# Designing a nanobody against an Hpt domain

The target is an Hpt domain-containing protein from Desulfobacterales, and the sequence may cover just one domain of it.

Target sequence: MPMNLSNMAEKLGLDVKECEEILNLFIDTTVSDLDTLGRGIQDEDASLVVQSSHSIKGASANLGFQEISSAARGIEMKARQGILAGAREAADVIRHQLESLKEVRNP

Starting nanobody: EVQLVESGGGVVQPGGSLRLSCVASRITVSDHMMAWYRQTPGNQRDWLATILSNGPTAYADSVKGRFTVSRDNAKNTVYLQMNSLRPEDTALYYCRDIGGNYWGQGTLVTVSS

The two are predicted to dock like this:
Amino acid sequence: MPMNLSNMAEKLGLDVKECEEILNLFIDTTVSDLDTLGRGIQDEDASLVVQSSHSIKGASANLGFQEISSAARGIEMKARQGILAGAREAADVIRHQLESLKEVRNP
Amino acid sequence: EVQLVESGGGVVQPGGSLRLSCVASRITVSDHMMAWYRQTPGNQRDWLATILSNGPTAYADSVKGRFTVSRDNAKNTVYLQMNSLRPEDTALYYCRDIGGNYWGQGTLVTVSS
Repeated sequence: MPMNLSNMAEKLGLDVKECEEILNLFIDTTVSDLDTLGRGIQDEDASLVVQSSHSIKGASANLGFQEISSAARGIEMKARQGILAGAREAADVIRHQLESLKEVRNP
Repeated sequence: EVQLVESGGGVVQPGGSLRLSCVASRITVSDHMMAWYRQTPGNQRDWLATILSNGPTAYADSVKGRFTVSRDNAKNTVYLQMNSLRPEDTALYYCRDIGGNYWGQGTLVTVSS
């Protein structure tokens, strides 16, 4: 996890303002994807869990959020086999990681 | 070798529109964070717009409401729709794969009466 916005921007080759806009966008869309994923679990809709976890995995990997990406990949792989056991717990890990990212914006 | 090839630049009057294209090879644009930048002589490249791998978009304040980034995954192409063009939009426009740090060679946009 990046420690602050400046470190994240440097790693990605972005200026700080560009990085802040991208981080805000990632957080907002990942919250939306987690809500969709939660509905998929509740409705036993493995396809919806695949779609939402795949979305989180790709976006987080591109930004270097390895812990988020690994958790999302785990959910996706199991959901492709029709297995949703443990998906709620893994989604909660992602949600906790997002709270840390929100603090990077507002130290 | 990753290649990004921009096209669609040209000469347009103020208030006009252009759509730029960025065709990618050896990457799949829907797996990557793709962005547009522009550069005027003697200045650094300015960020304009980014599309995340999962589709959401962000814009620099100077182009918000006038420019739209999008993509066509079947054509492996990223677009920049530029509306309400102004003389200060005259620049060399670049496509970038941010994660891989690959840049296109640019396409020139000239806005003049």

The site is mostly helical, running along target Glu18 to Asp33 and Ser55 to Leu63, with Leu12 and the Gly13 to Asp15 loop alongside. Numbering is sequential along each chain, rather than following an antibody scheme.

None of these nanobodies has been made or assayed, so all structures and binding effects are computed. Each design adds substitutions to the running best nanobody and replaces it only if predicted to bind better.

## Design 1

Should S53N+T57S be avoided? Yes, predicted binding drops.

In CDR2, Ser53 hydrogen-bonds to the backbone of target Ala59. Asn53 keeps that bond, adds one to target Ser55's backbone and packs against target Gly58 and Ala59. Ser57, like the threonine, only grazes target Leu25. Nanobody Asn54 gains a bond to target Asp33, but framework Tyr37 stops packing against target Glu18. Extra hydrogen bonds evidently need not mean a better fit.

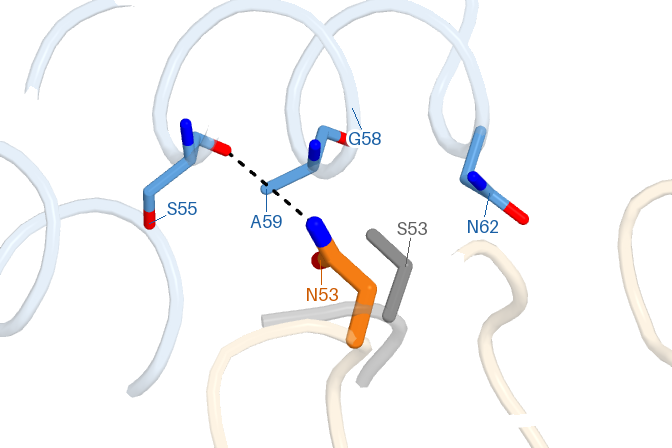
S53N beside target Ser55, Gly58, Ala59 and Asn62, with the old side chain gray, the new one orange and target residues blue. Each close-up shows one of several predicted models, with close polar atoms joined by dashes; the text goes by what most predictions agree on, which may be fewer bonds.

## Design 2

If H32T+N54M went into the nanobody, would the complex be more or less stable? Less stable, by prediction.

CDR2's Asn54 hydrogen-bonds to target Ser55, whereas methionine only packs there and against target His54. CDR1 position 32 stays marginal. Despite new contacts elsewhere, nanobody Asp31 and Met33 lose their backbone bonds to target Asn62, which may contribute to the decline.

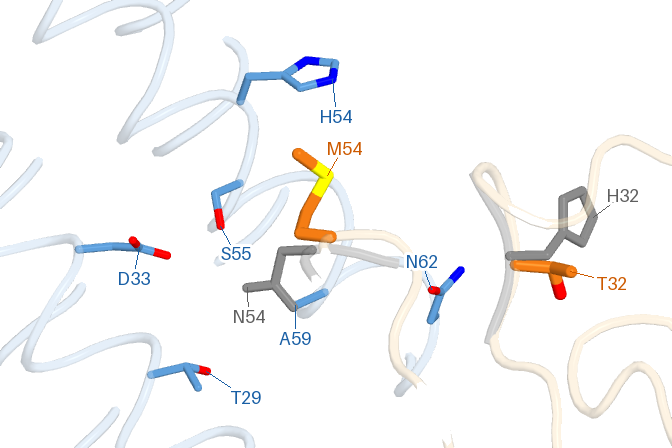
N54M and H32T with target His54, Ser55 and Asn62.

## Design 3

Characterise the binding outcome of L52G+S53A. Predicted binding is severely impaired.

No reliable bound arrangement emerges, so the new contacts are unknown. Glycine removes the CDR2 side chain that covers target Leu25, and alanine lacks the hydroxyl suited to bonding with target Ala59's backbone. Either loss could matter.

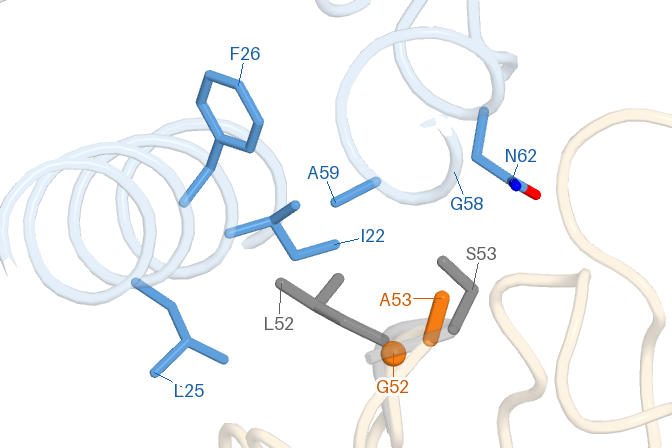
S53A and L52G overlaid on the running best's complex, near target Leu25 and Ala59.

## Design 4

True or false: the S53I+N54Y variant and the running best bind about equally? False; the variant is predicted to bind far worse.

Ile53 rests against target Gly58 and Asn62, and Tyr54 against target Ser55 and Ala59, but both original hydrogen bonds vanish. Nanobody Asp31 also loses its bond to target Asn62. Bulk seems a poor replacement for small polar groups here.

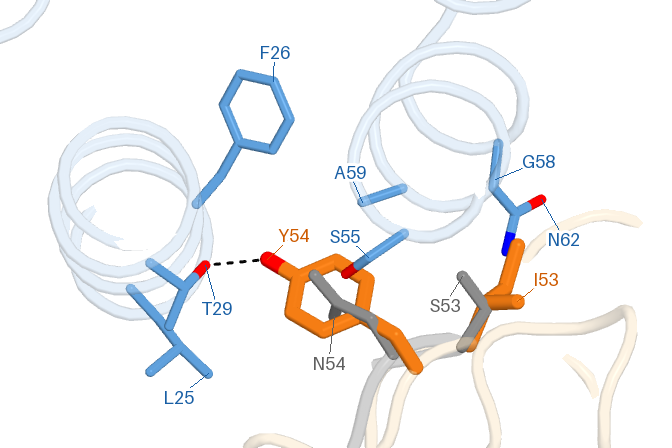
N54Y and S53I with target Ser55, Gly58, Ala59 and Asn62.

## Design 5

Does the M33Y+N54H variant gain or lose affinity? It loses a great deal of predicted affinity.

CDR1's Met33 packs against target Ile22, Asn62 and Leu63. Tyrosine keeps these contacts and also reaches target Ala59. Nanobody His54 leaves target Ser55 for Thr29 without forming a hydrogen bond, and nanobody Asp31 lets go of target Asn62. The rigid rings may fit less comfortably than the original side chains.

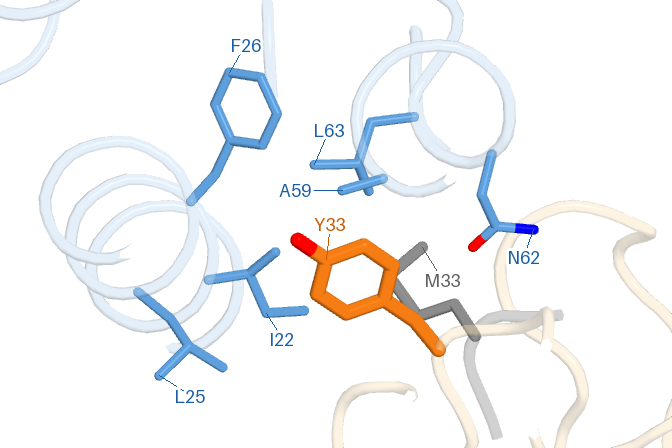
M33Y among target Ile22, Ala59, Asn62 and Leu63.

## Design 6

Is D31N+S53W likely to hurt the interaction? Yes, it is expected to weaken it.

Asn31 in CDR1 preserves the backbone bond to target Asn62. Trp53 spreads over target His54, Gly58 and Ala59 but gives up serine's hydrogen bond, and the added packing apparently fails to compensate.

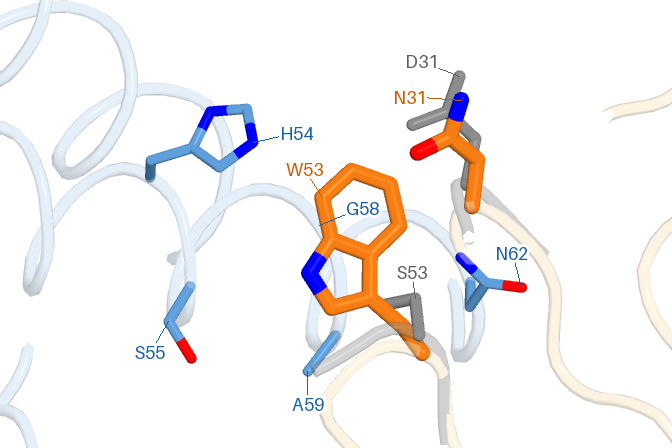
S53W and D31N with target His54, Gly58, Ala59 and Asn62.

## Design 7

Should D31Y+G99P be avoided? No, it boosts predicted binding and becomes the running best.

Tyr31 retains the backbone bond to target Asn62. In CDR3, Gly99 has no consistent contact, and proline merely brushes that same asparagine. Framework Asp61 even loses its salt bridge to target Lys17. The contacts do not explain the gain. Proline may stiffen CDR3 in a useful shape, but neither substitution is tried alone.

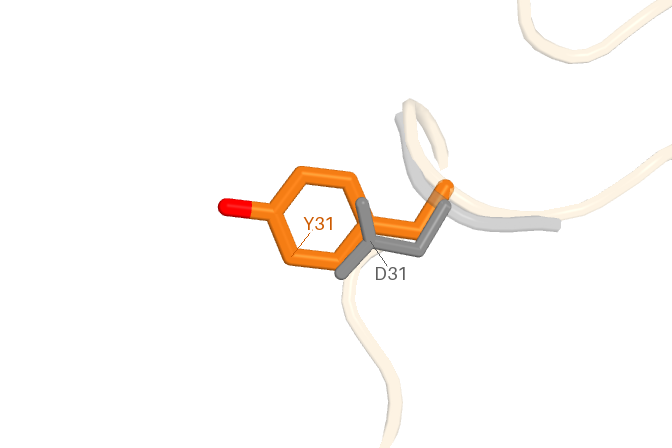
D31Y, with no target residue near enough to be drawn.

## Design 8

Would H32R+S53T make the complex more or less stable? It is modelled as about equally stable, so the running best stands.

Arg32, like histidine, hardly meets target Asn62. Thr53 keeps the bond to target Ala59's backbone. Threonine is small and carries a hydroxyl, as serine does, which probably explains why it is tolerated.

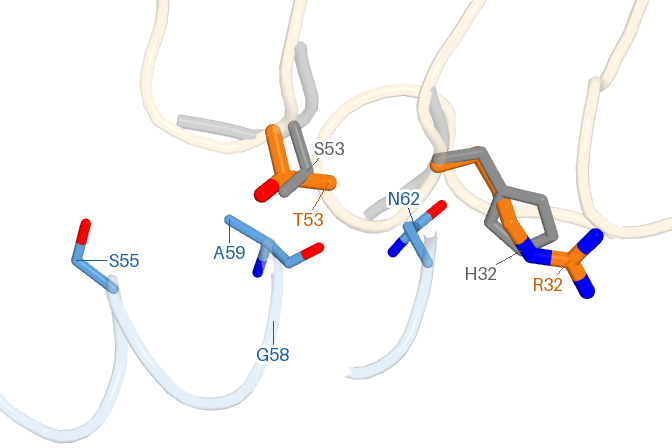
S53T and H32R with target Gly58, Ala59 and Asn62.

## Design 9

Characterise the binding outcome of S53H+N54Y. Computed binding is greatly impaired.

His53 still bonds to target Ala59's backbone and adds packing on target Gly58 and Ala59. Tyr54 abandons target Ser55, bonding to target Thr29 instead. Both remain hydrogen-bonded, so the trouble may be fitting two rings into this CDR2 turn.

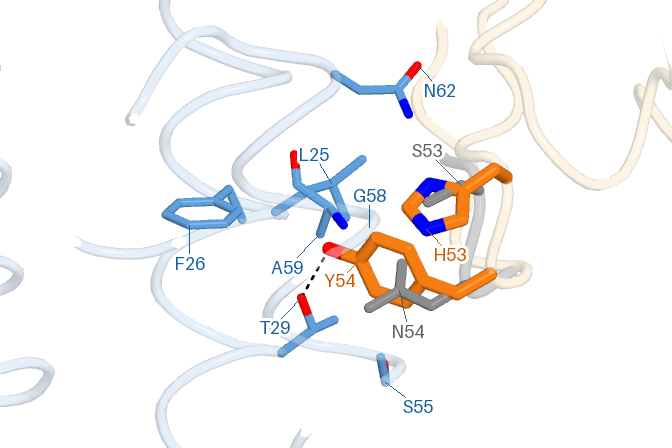
N54Y and S53H with target Thr29, Ser55, Gly58 and Ala59.

## Design 10

True or false: the Y31D+A58V variant and the running best bind about equally? False; the variant is predicted to bind better and becomes the running best, with Pro99 carried along.

Restoring Asp31 leaves the backbone bond to target Asn62 intact. CDR2's Ala58 scarcely reaches target Glu21 and Leu25, whereas valine packs against both. Filling that gap is a plausible source of the gain, though the reversion may contribute. The improvement comes despite framework Asp61 now lying near the similarly charged target Glu21.

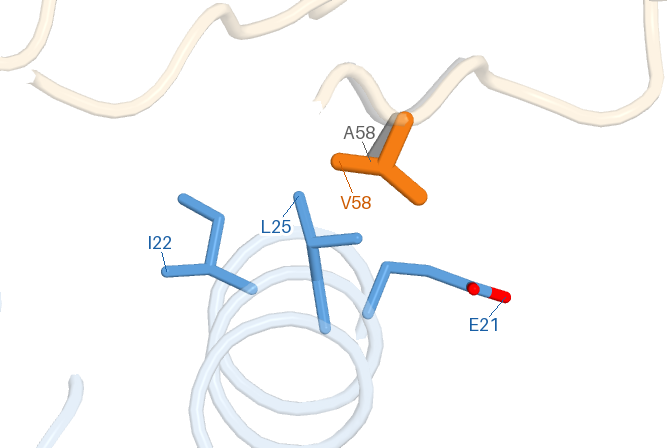
A58V beside target Glu21, Ile22 and Leu25.

## Design 11

Does the L52V+N54T variant gain or lose affinity? Its predicted affinity falls sharply.

Val52 still meets target Leu25, and Thr54 still meets target Ser55, but without asparagine's hydrogen bond. The unchanged nanobody Ser53 also loses its bond to target Ala59. Shorter, β-branched neighbours may hold the turn in a less suitable position.

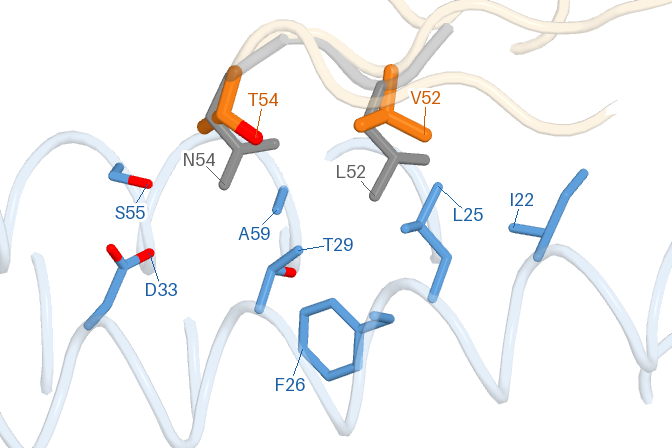
N54T and L52V with target Leu25, Ser55 and Ala59.

## Design 12

Is S53W+R96F likely to hurt the interaction? Yes, the prediction is much worse.

The model cannot place this nanobody with confidence. Besides replacing Ser53, the pair removes CDR3's Arg96, which bonds to the backbone of target Gly13. Phenylalanine's ring cannot make that bond, so anchors on both sides of the site are probably lost.

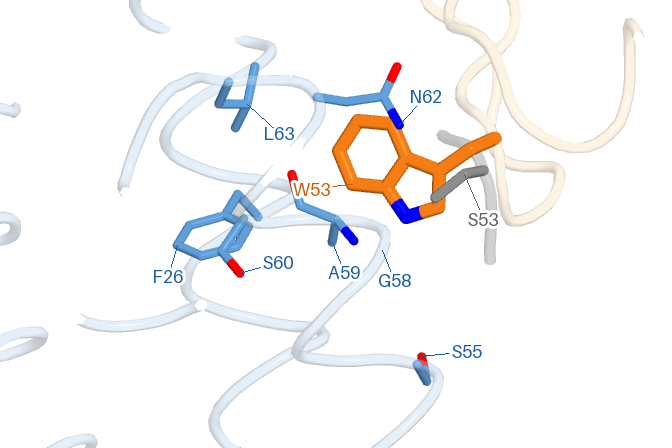
S53W near target Ser55, Gly58, Ala59 and Asn62.

## Design 13

Should I98F+P99V be avoided? Yes, predicted binding drops steeply.

In CDR3, Phe98 packs against target Leu14 as isoleucine does, and Val99 stays as peripheral as proline. The contacts leave the drop unexplained. A poorly fitting ring or a more flexible loop could be responsible.

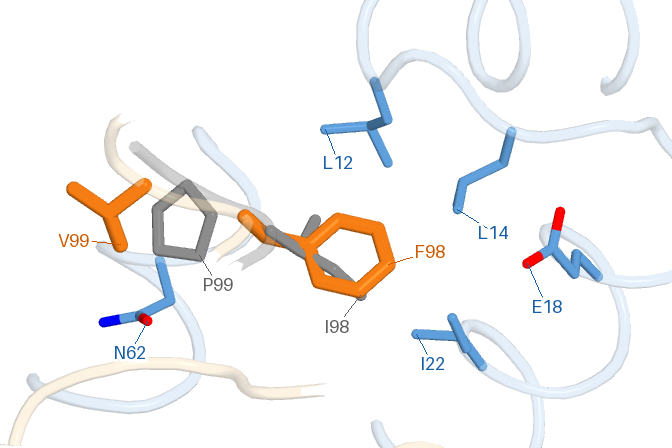
I98F and P99V with target Leu12, Leu14 and Asn62.

## Design 14

Would M33S+P56N make the complex more or less stable? Far less stable, in the model.

No dependable binding mode is found. Nanobody Met33 covers target Ile22 and Leu63, while CDR2's Pro56 lies against target Leu25 and Thr29. Polar replacements would be expected to cover these largely nonpolar surfaces poorly.

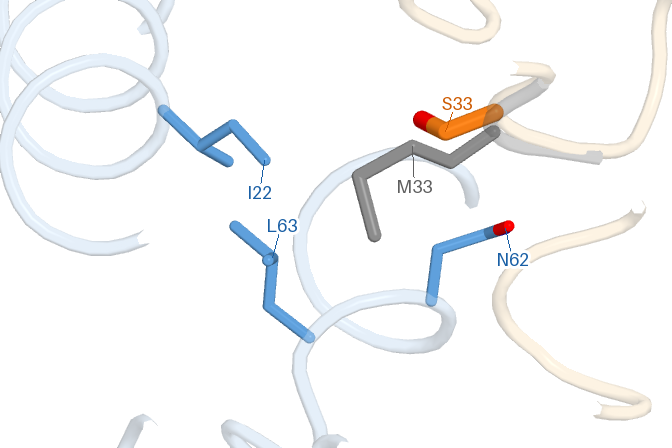
M33S overlaid on the running best's complex, near target Ile22, Asn62 and Leu63.

## Design 15

Characterise the binding outcome of T57M+I98R. Modelled binding is badly impaired.

Met57 remains at the fringe of target Leu25. Arg98 leaves target Leu14 for Leu12, and framework Tyr37 stops packing against target Glu18. A long, charged side chain probably suits this leucine patch less well than compact isoleucine.

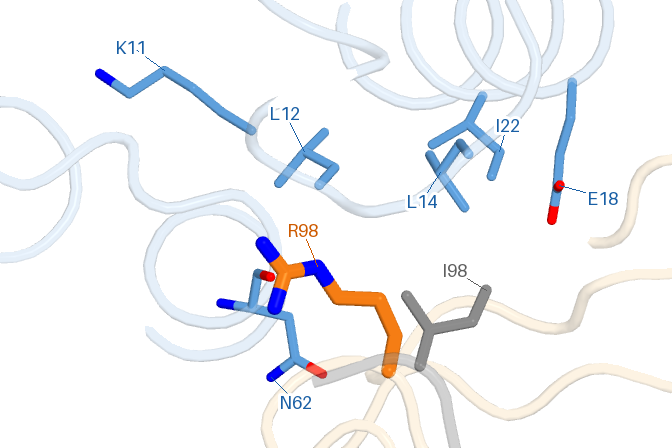
I98R with target Lys11, Leu12 and Leu14.

## Design 16

True or false: the D31Y+S53R variant and the running best bind about equally? False; predicted binding is far weaker.

The nanobody shifts on the target. Arg53 loses the bond to target Ala59 and only skims target Ala61 and Asn62, while Tyr31 makes no lasting contact. Nanobody Met33 leaves target Ile22 and Asn62, although nanobody Trp47 and Thr50 gain bonds to target Glu18. Since Design 7 accommodates Tyr31, arginine is the likelier cause.

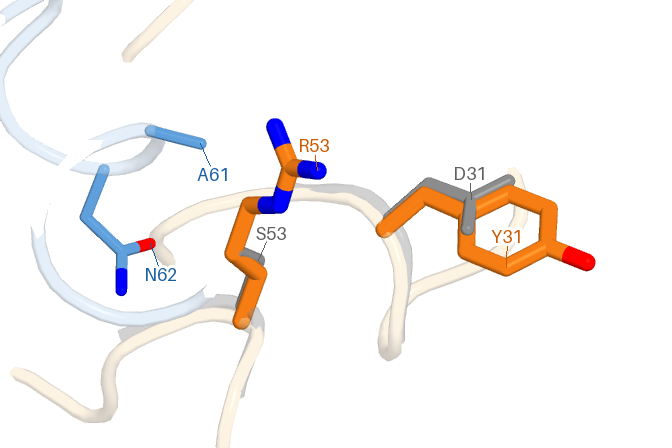
S53R and D31Y near target Ala61 and Asn62, with the running best superimposed on the variant.

## Design 17

Does the S53R+I98W variant gain or lose affinity? It is predicted to lose affinity heavily.

No convincing complex emerges. Large side chains replace both the serine bonded to target Ala59 and the isoleucine against target Leu14. Crowding at either spot is plausible, but their effects cannot be separated.

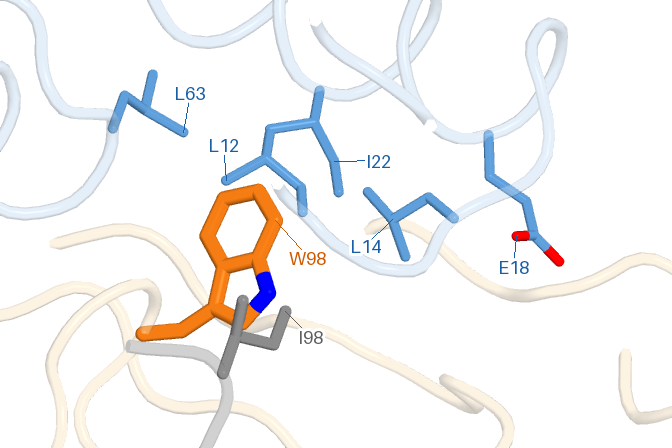
I98W near target Leu12, Leu14 and Ile22.

## Design 18

Is T50V+P56A likely to hurt the interaction? No, predicted binding stays about the same, and the running best is kept.

In CDR2, valine matches threonine's shape and still packs against target Ile22. Ala56 keeps target Leu25 but loses Thr29. Nanobody Asn54 switches its hydrogen bond from target Ser55 to Thr29, and nanobody Arg96 gains one to target Leu12's backbone. These adjustments may offset the lost packing.

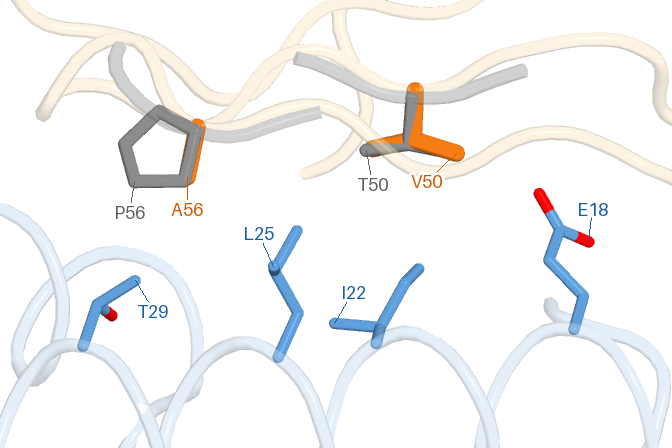
P56A and T50V with target Ile22, Leu25 and Thr29.

## What this target wants

The overall best is Design 10, which differs from the start by A58V+G99P. It is predicted to bind far better than the starting nanobody, with a confidently modelled interface.

Final nanobody: EVQLVESGGGVVQPGGSLRLSCVASRITVSDHMMAWYRQTPGNQRDWLATILSNGPTVYADSVKGRFTVSRDNAKNTVYLQMNSLRPEDTALYYCRDIPGNYWGQGTLVTVSS

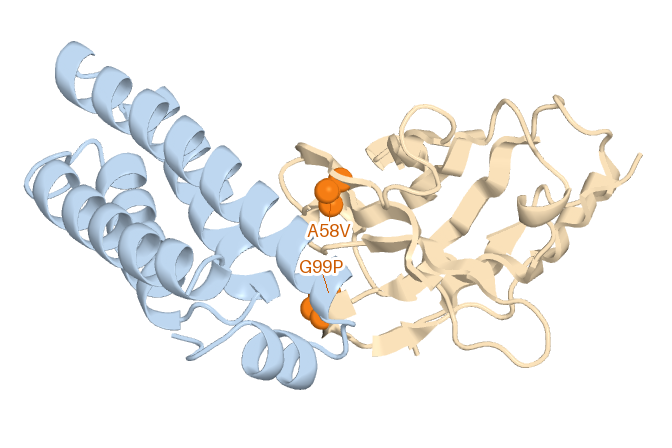
The final complex, with the target pale blue, the nanobody pale orange and side chains that differ from the start as orange spheres.

The predictions favor moderately sized nonpolar side chains over the target's hydrophobic surface: nanobody Met33 on target Ile22 and Leu63, nanobody Leu52 and Val58 on target Leu25, and nanobody Ile98 on target Leu14. Nanobody positions 50 and 56 also pack here and tolerate valine and alanine together. Proline is favored at nanobody position 99, perhaps for loop shape.

Around this patch, they favor specific polar contacts. Nanobody position 53 suits serine or threonine, bonding to target Ala59's backbone, and position 54 suits asparagine, bonding to target Ser55 or Thr29. The backbone at nanobody positions 31 and 33 holds target Asn62, nanobody Arg96 reaches target Gly13, and framework Tyr37 and Trp47 rest against target Glu18.

The predictions disfavor bulky residues at nanobody positions 53 and 54, rings or arginine at 98, shortening Leu52, and replacing Met33 or Arg96. Because every substitution comes paired with another, these preferences remain inferences.